Minibinder variants against holo-[acyl-carrier-protein] synthase

The target was holo-[acyl-carrier-protein] synthase, with the sequence: MAIVGIGTDIVEIGRIEAVVSRSGDRLARRILSPDEWRQYQQHNQLVRFLAKRFAVKEAASKALGTGIRDGLAFTQFEVCNDALGKPSLRLFDQAVVLANRLGVTGMHVTLADERHYACATVIFER

The starting binder was: MSEAEREAERGARRRNAEFDRLMAGIHGLEERVDTEEARRLTSRMIDAFLAFFAAKDPEEEEAALRELREVHVLMRRAYEEYRAQ

Structure prediction before any mutation:
């Protein structure tokens, strides 16, 4: 077992709030998978939900070694939670291709938020 | 697909490619400068990044790119000044 990728991201929640205020749901439409979009529409803290997903997906893209760019999109990552609320990650499309090139067999996600910030760390192992 | 649609796709690909280059350039400089100015420039970069993804049309995408170009120039200057100390 070896770590083949690690990424972390910290996002200021007020920054996401400003974007949502200016642009409505356009950012959410670009970031969230279909299942996450449905959760978002029912969530009672929309801005925090979006900030947390943004932070996880940024961290994941950094852990793959590329960051978000042409060919790798936020919607290719999906954050899931188990019955206890523990976050996990599903990959699709190009994200799967990149993870397979690294030999990824395990993925670990942690997420935290505070009054002003959301933070996420993603680790890929083989 | 119409010729107008093909031209729009070429424009979108050009903007996406420039976005990728600018982000890579700014990130490469960002890690080498530890000043309050560099932190302010990083904040501007993040705002432009979000604006690019939230853009409703090519004009808004281009506006975000213009901001990223300016941040890139300023971050390079900040790095050069930082090294000279």
């Amino acid at each position: 077992m070896a770590i083949v990728g690690i990424g972390t991201d910290i996002v200021e929640i007020g920054r996401i709030e400003a974007v949502v205020s200016r642009s409505g749901d356009r950012l959410a439409r670009r970031i969230l998978s279909p299942d996450e979009w449905r959760q978002y529409q029912q969530h009672n803290q929309l801005v925090r939900f979006l900030a947390k997903r943004f932070a996880v997906k940024e961290a994941a893209s950094k852990a793959l070694g590329t960051g978000i760019r042409d060919g790798l999109a936020f919607t290719q990552f999906e954050v899931c939670n188990d019955a206890l609320g523990k976050p996990s990650l599903r990959l699709f499309d190009q994200a799967v291709v990149l993870a397979n090139r690294l030999g990824v067999t395990g993925m670990h996600v942690t997420l935290a938020d505070e009054r002003h910030y959301a933070c996420a760390t993603v680790i890929f192992e083989r | 697909m119409s010729e107008a649609e093909r031209e729009a796709e070429r424009g979108a690909r050009r903007r996406n490619a420039e976005f990728d280059r600018l982000m890579a350039g700014i990130h490469g400089l960002e890690e080498r400068v530890d000043t309050e100015e560099a932190r302010r420039l990083t904040s501007r970069m993040i705002d432009a990044f979000l604006a690019f993804f939230a853009a409703k049309d090519p004009e808004e995408e281009e506006a975000a790119l213009r901001e990223l170009r300016e941040v890139h120039v300023l971050m390079r200057r900040a790095y050069e000044e930082y090294r000279a100390q």

All structures and binding effects described here were predicted by computer, and none was measured in a laboratory.

The first variant changed the binder's leucine 50 to isoleucine. Leu50, on the second helix, lay against the target's Arg15, Ile16, Val19, Leu27 and Phe54. The variant ranked lower than the starting design, which remained the current lead. It could not be placed reliably on the target. Isoleucine branches closer to the backbone than leucine, so this largely hydrophobic patch may have been sensitive to shape.

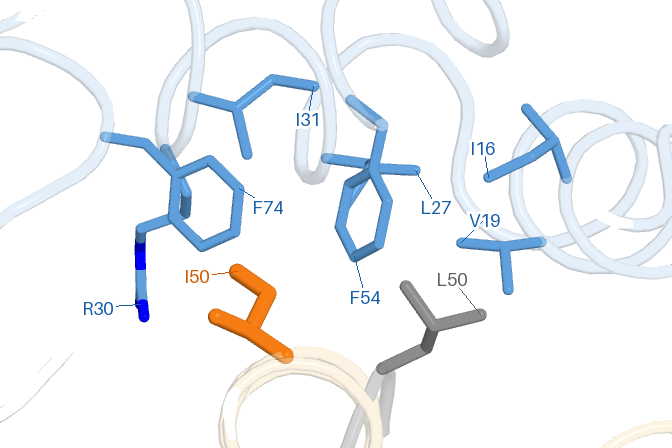
Leucine 50 to isoleucine, with the old side chain in gray, the new one in orange and target residues, including Ile16, Val19, Leu27 and Phe54, in blue. Only one of the repeated predictions is pictured each time, with dashes for its possible hydrogen bonds; some don't hold up in repeat predictions, and the text doesn't count them.

The next variant changed the binder's isoleucine 46 to methionine and glutamate 60 to arginine. Ile46, on the second helix, touched the target's Arg15, while Glu60, on the third, had no consistent target partner. The pair underperformed in silico and was dropped. No dependable complex emerged, leaving the cause, and each change's share in it, unclear.

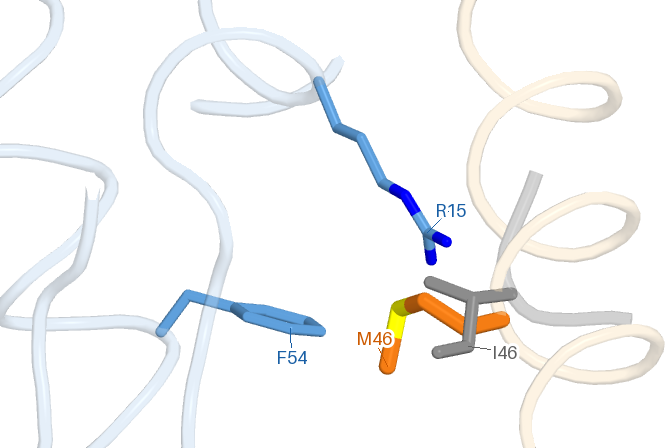
Isoleucine 46 to methionine, shown with the target's Arg15 and Phe54.

On the binder's first helix, a variant changed aspartate 20 to glutamate. Asp20 rested against the target's Arg69 and hydrogen-bonded to the backbone of its Asp70. The ranking was essentially unchanged, and the starting design stayed. Glu20 kept those contacts and reached the target's Ile68, while the binder's Phe49 lost contact with the target's Glu58. A longer side chain with the same charge apparently offered little.

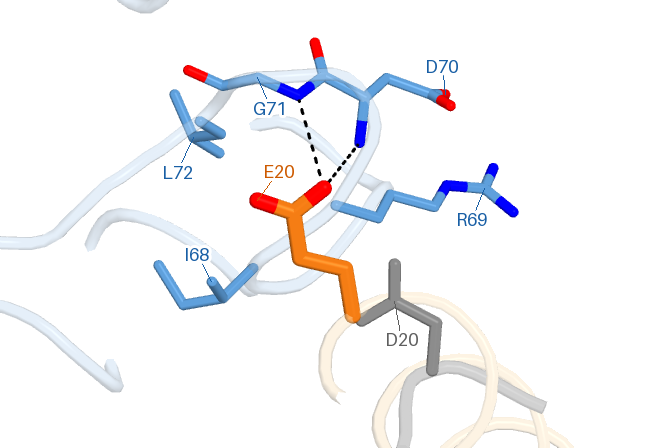
Aspartate 20 to glutamate, with the target's Ile68, Arg69 and Asp70.

Another variant changed alanine 54 to glutamate at the end of the binder's second helix, where Ala54 made a backbone hydrogen bond to the target's Arg26. The result was a large predicted loss. No reliable bound arrangement was found. Although the target had positive charge nearby, there may have been too little room for a bigger, charged side chain.

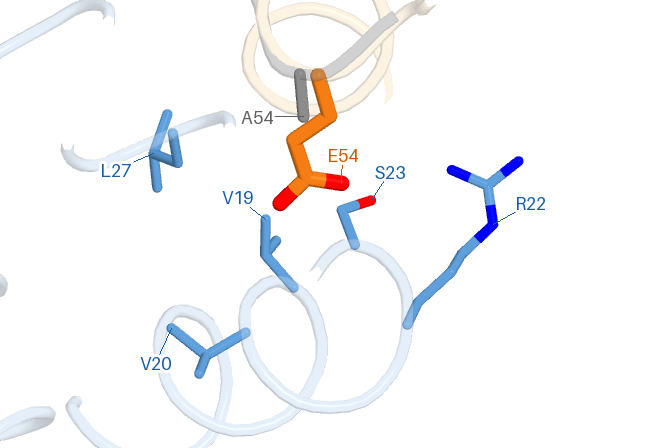
Alanine 54 to glutamate, overlaid on the earlier design's pose, with the target's Val19, Ser23 and Leu27.

Next came aspartate 20 to asparagine, again replacing the binder residue that met the target's Arg69 and Asp70. This variant ranked higher and became the current lead. Asn20 lay against the target's Leu72 and hydrogen-bonded to its backbone. The binder's His27 gained a hydrogen bond to the target's Glu58, and the target's Arg30 formed a salt bridge with the binder's Glu61 while losing its bond to the backbone of the binder's Phe53. A neutral residue may have suited this target loop better than either acid.

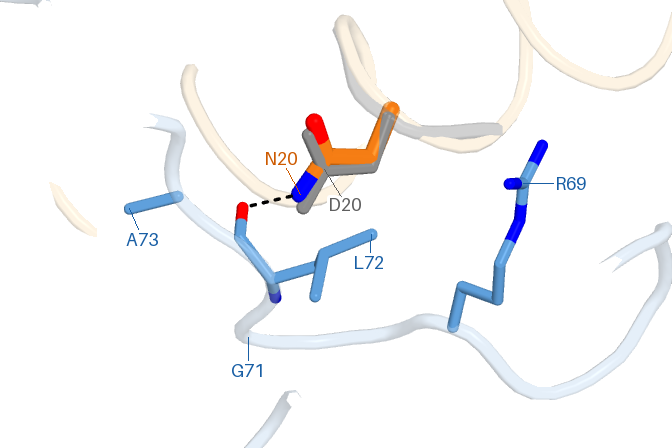
Aspartate 20 to asparagine, with the old binder overlaid on the new pose beside the target's Arg69, Gly71, Leu72 and Ala73.

On the binder's third helix, changing glutamate 61 to lysine replaced the salt-bridge partner of the target's Arg30. The variant was a far poorer predicted binder than the current lead. Its position on the target was uncertain, but reversing the charge probably turned an attraction into a repulsion.

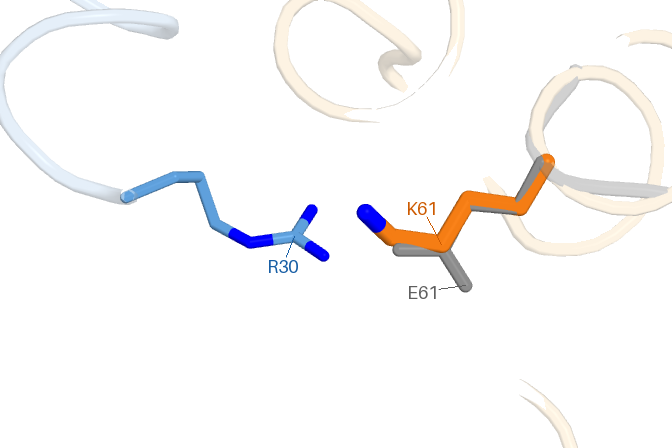
Glutamate 61 to lysine, overlaid on the earlier design's pose, with the target's Arg30.

A variant then changed serine 43 to glutamine on the binder's second helix, where Ser43 hydrogen-bonded to the target's Arg15. The change was expected to hurt and was not kept. Gln43 still bonded to the same arginine, so the contacts did not explain the result.

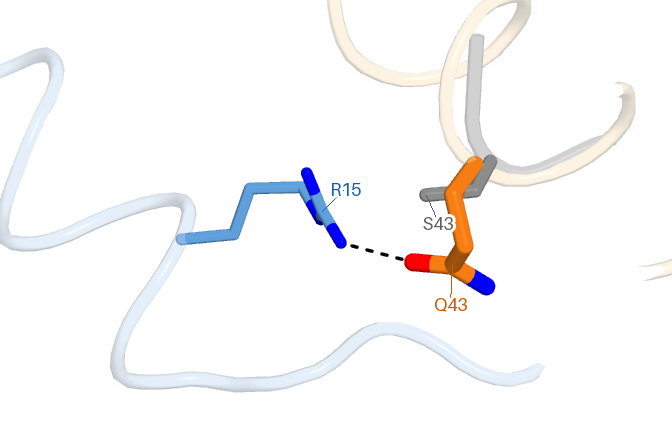
Serine 43 to glutamine, beside the target's Arg15.

Changing the binder's leucine 50 to tyrosine altered the side chain nestled among the target's Arg15, Ile16, Val19, Leu27 and Phe54. This variant ranked far lower. It yielded no trustworthy complex. The bulky ring and polar hydroxyl probably fitted poorly, which, together with the isoleucine result, suggested a patch closely matched to leucine.

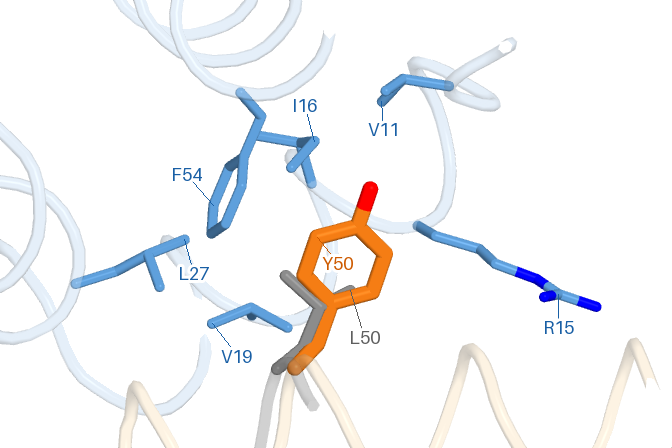
Leucine 50 to tyrosine, among the target's Arg15, Ile16, Val19, Leu27 and Phe54.

Two binder changes came together next, asparagine 20 to tryptophan and phenylalanine 53 to leucine. Asn20 touched and hydrogen-bonded to the target's Leu72, and Phe53, on the second helix, leaned on the target's Arg30 and Ile31. The variant outperformed the current lead by a wide margin in silico, and both changes were carried forward. Trp20 kept the hydrogen bond and spread across the target's Ser61, Arg69, Leu72, Ala73 and Phe74. Leu53 settled among the target's Leu27, Arg30, Ile31 and Phe74. The backbones of the binder's Phe52 and Leu53 bonded to the target's Arg30, and the binder's Asn16 bonded to the backbone of the target's Leu72. The broad indole plausibly covered the loop while leucine fitted the neighbouring hydrophobic surface, though this variant alone could not divide the credit.

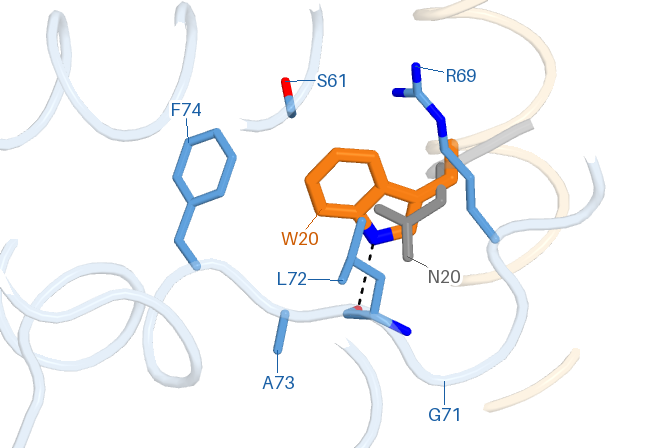
Asparagine 20 to tryptophan, with the target's Ser61, Arg69, Leu72, Ala73 and Phe74.

The following variant changed asparagine 16 to tryptophan and histidine 27 to serine, both on the binder's first helix. Asn16 bonded to the backbone of the target's Leu72, while His27 bonded to the target's Glu58 and touched its Lys62. Together they gave a large predicted loss. Trp16 lay against the target's Arg30, and Ser27 had no lasting contact. The binder's Trp20 shifted from the target's Ser61 and Leu72 toward its Ile68 and Asp70. Lost hydrogen bonds and the displaced indole may both have mattered, but neither change could be singled out.

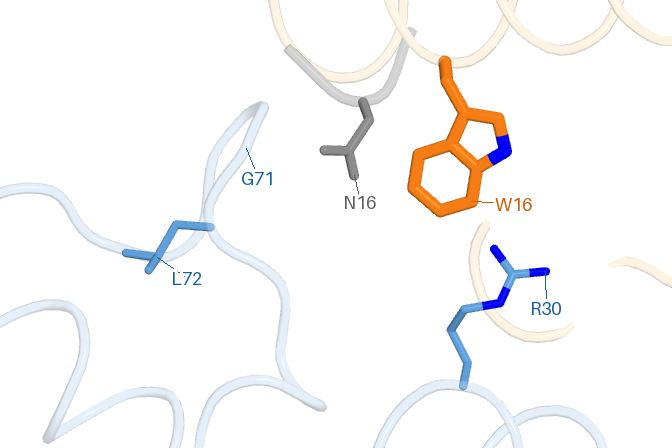
Asparagine 16 to tryptophan, with the target's Arg30, Gly71 and Leu72.

Leucine 53 to serine changed the binder residue seated against the target's Leu27, Arg30, Ile31 and Phe74. The variant underperformed heavily in silico. Ser53 retained only the backbone hydrogen bond to the target's Arg30, although the binder's Ala24 gained contact with the target's Arg69. A small polar side chain probably left the hydrophobic surface unfilled.

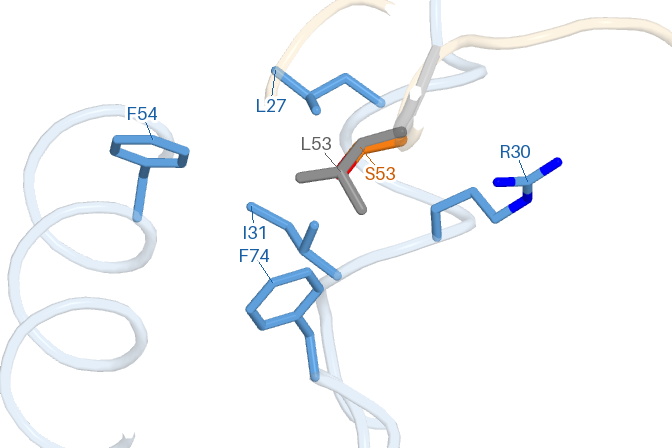
Leucine 53 to serine, with the target's Leu27, Arg30, Ile31 and Phe74.

At the same site, leucine 53 to phenylalanine restored the binder's original residue where leucine met the target's Leu27, Arg30, Ile31 and Phe74. It ranked lower, indicating that Leu53 itself contributed when Trp20 was present. Phe53 touched those residues and the target's Phe54, but lacked the backbone bond to the target's Arg30, and the binder's Phe49 lost contact with the target's Phe54 and Phe74. The ring may have crowded its neighbour out of a space that leucine could share.

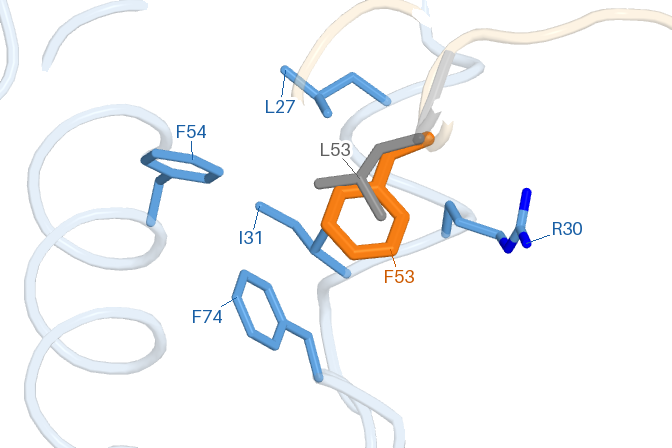
Leucine 53 to phenylalanine, with the target's Leu27, Ile31, Phe54 and Phe74.

Another pair changed the binder's tryptophan 20 to valine and isoleucine 46 to glutamate. Trp20 covered the target's loop around Leu72, and Ile46 touched the target's Arg15. This was a much poorer predicted binder. Val20 reached only the target's Ile68 and Arg69, Glu46 still touched its Arg15, and the binder's Asn16 and Phe52 lost their hydrogen bonds. Reduced loop coverage was a plausible cause, though the added acid could also have contributed.

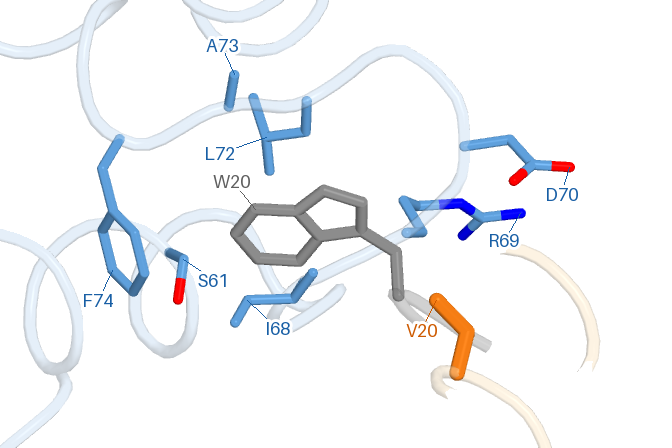
Tryptophan 20 to valine, with the target's Ile68, Arg69, Leu72 and Phe74.

Serine 43 to aspartate put an acid where the binder's side chain and backbone both hydrogen-bonded to the target's Arg15. The variant ranked far below the current lead. The binder sat differently on the target, with Asp43 forming salt bridges to the target's Arg26 and Arg30. Those bridges apparently did not make up for leaving the earlier arrangement.

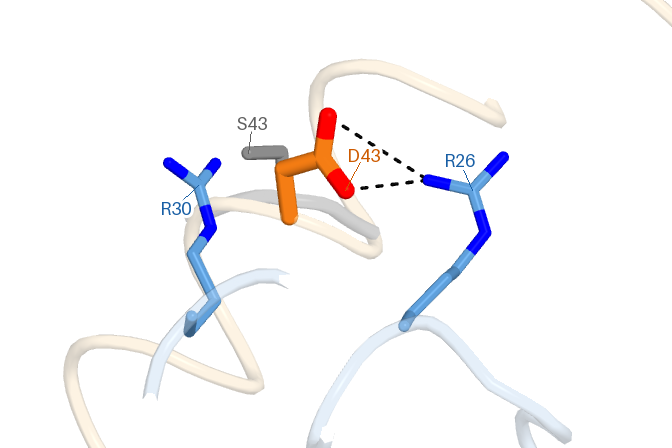
Serine 43 to aspartate, with the old binder overlaid on the new pose beside the target's Arg26 and Arg30.

The next change, alanine 54 to aspartate, replaced the binder residue whose backbone bonded to the target's Arg26. It was expected to hurt greatly. The complex could not be modelled with confidence. As with glutamate, the site seemed to tolerate an acid poorly, whether because of size or charge.

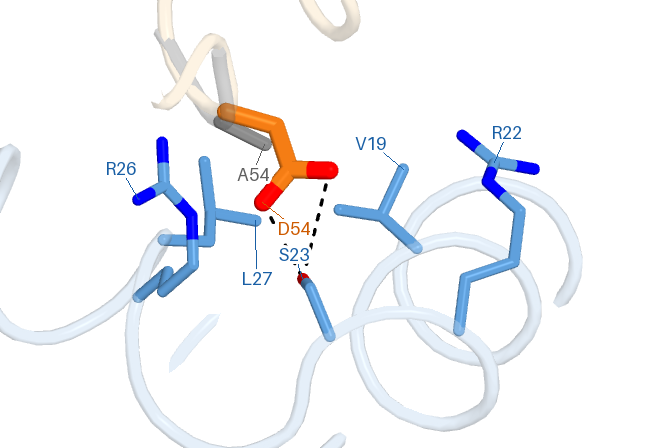
Alanine 54 to aspartate, with the target's Val19, Ser23, Arg26 and Leu27.

A further variant changed the binder's isoleucine 46 to lysine, where Ile46 rested on the target's Arg15. This was a predicted gain, and the variant became the current lead. Lys46 kept that contact, formed salt bridges with the target's Asp9 and Glu58, and hydrogen-bonded to the backbone of its Ile10. The binder's Met23 and Ala24 gained contact with the target's Phe74 and Arg69, respectively, while the binder's Phe49 parted from the target's Phe54 and Phe74. Lysine probably preserved the packing with its hydrocarbon stem while offering the acids a positive tip, which isoleucine, methionine and glutamate lacked.

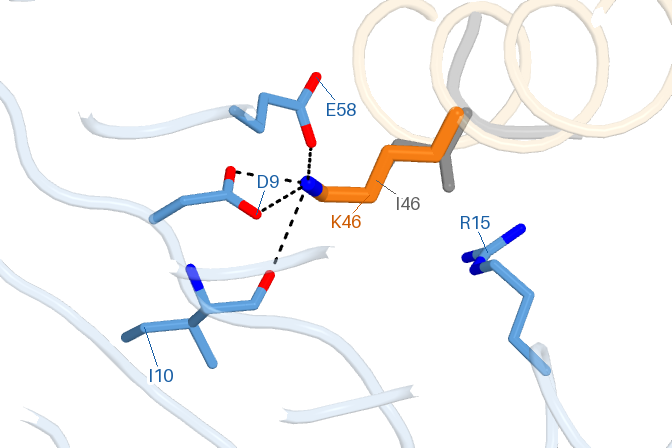
Isoleucine 46 to lysine, with the target's Asp9, Ile10, Arg15 and Glu58.

Alanine 24 to glutamate was then paired with alanine 55 to tyrosine. Ala24, on the binder's first helix, touched the target's Arg69, and Ala55, in a binder loop, only grazed the target's Arg26. The pair underperformed in silico and was not kept. Glu24 met the target's Thr66 and bonded to the backbone of its Gly67. Tyr55 made backbone hydrogen bonds to the target's Arg26 and Arg30 and lay against the latter. That arginine traded packing against the binder's Leu53 for a backbone bond and lost its salt bridge to the binder's Glu61, which may have outweighed the new contacts.

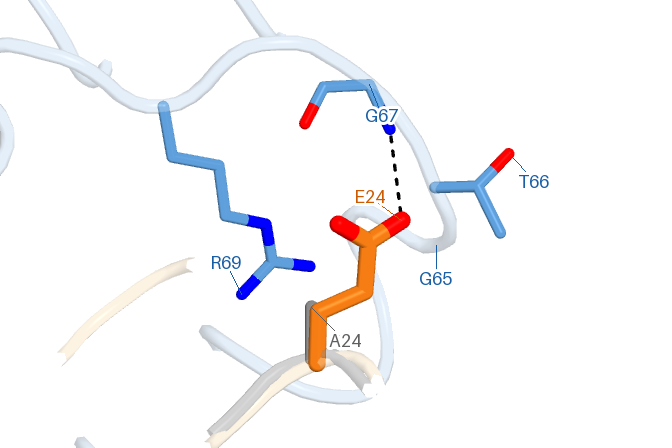
Alanine 24 to glutamate, with the target's Thr66, Gly67 and Arg69.

Another variant changed the binder's phenylalanine 19 to isoleucine and serine 43 to glutamate. Phe19, on the first helix, had no persistent target contact, while Ser43 hydrogen-bonded to the target's Arg15. It ranked about level with the current lead, which was retained. Ile19 likewise found no partner, and Glu43 merely brushed that arginine. The binder's Asn16 bonded to the backbone of the target's Gly71, and the binder's Phe49 regained the target's Phe54 and Phe74, but the binder's Trp20 and Met23 lost the target's Ala73 and Phe74, respectively. These shifts may have offset one another.

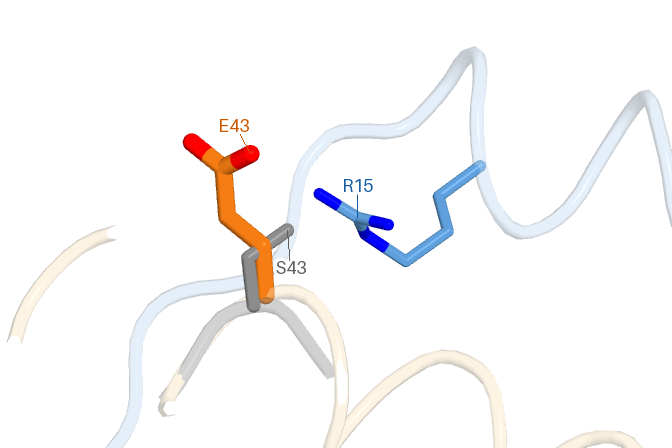
Serine 43 to glutamate, beside the target's Arg15.

The best design overall carried aspartate 20 to tryptophan, isoleucine 46 to lysine and phenylalanine 53 to leucine. It ranked far higher than the start and had a confidently predicted interface.

Its sequence was: MSEAEREAERGARRRNAEFWRLMAGIHGLEERVDTEEARRLTSRMKDAFLAFLAAKDPEEEEAALRELREVHVLMRRAYEEYRAQ

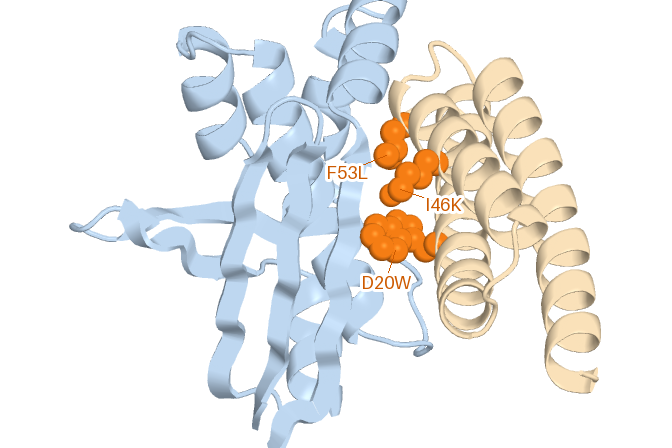
The whole final complex, with the target in pale blue, the binder in pale orange and side chains that differ from the start as orange spheres.

Against this target, the predictions favored closely fitted hydrophobic side chains supported by well-placed charges. At binder position 20, asparagine ranked above aspartate, and the best designs used tryptophan to cover the target's loop from Arg69 to Phe74, although tryptophan was never changed in isolation. Leucine was favored at binder positions 50 and 53, facing the surface formed by the target's Ile16, Val19, Leu27, Ile31, Phe54 and Phe74. The preferred charges were a lysine at binder position 46, reaching the target's Asp9 and Glu58, and a glutamate at binder position 61, pairing with the target's Arg30. The best design also kept the binder's small Ser43 and Ala54 and its hydrogen-bonding Asn16 and His27.

In the binder, the predictions argued against isoleucine or tyrosine at 50, serine or phenylalanine at 53, either acid at 54, lysine at 61, and glutamine or aspartate at 43, where glutamate was tolerated alongside a second change. A nearby target arginine was not enough to make an added acid favorable, and new contacts had to be weighed against those they displaced.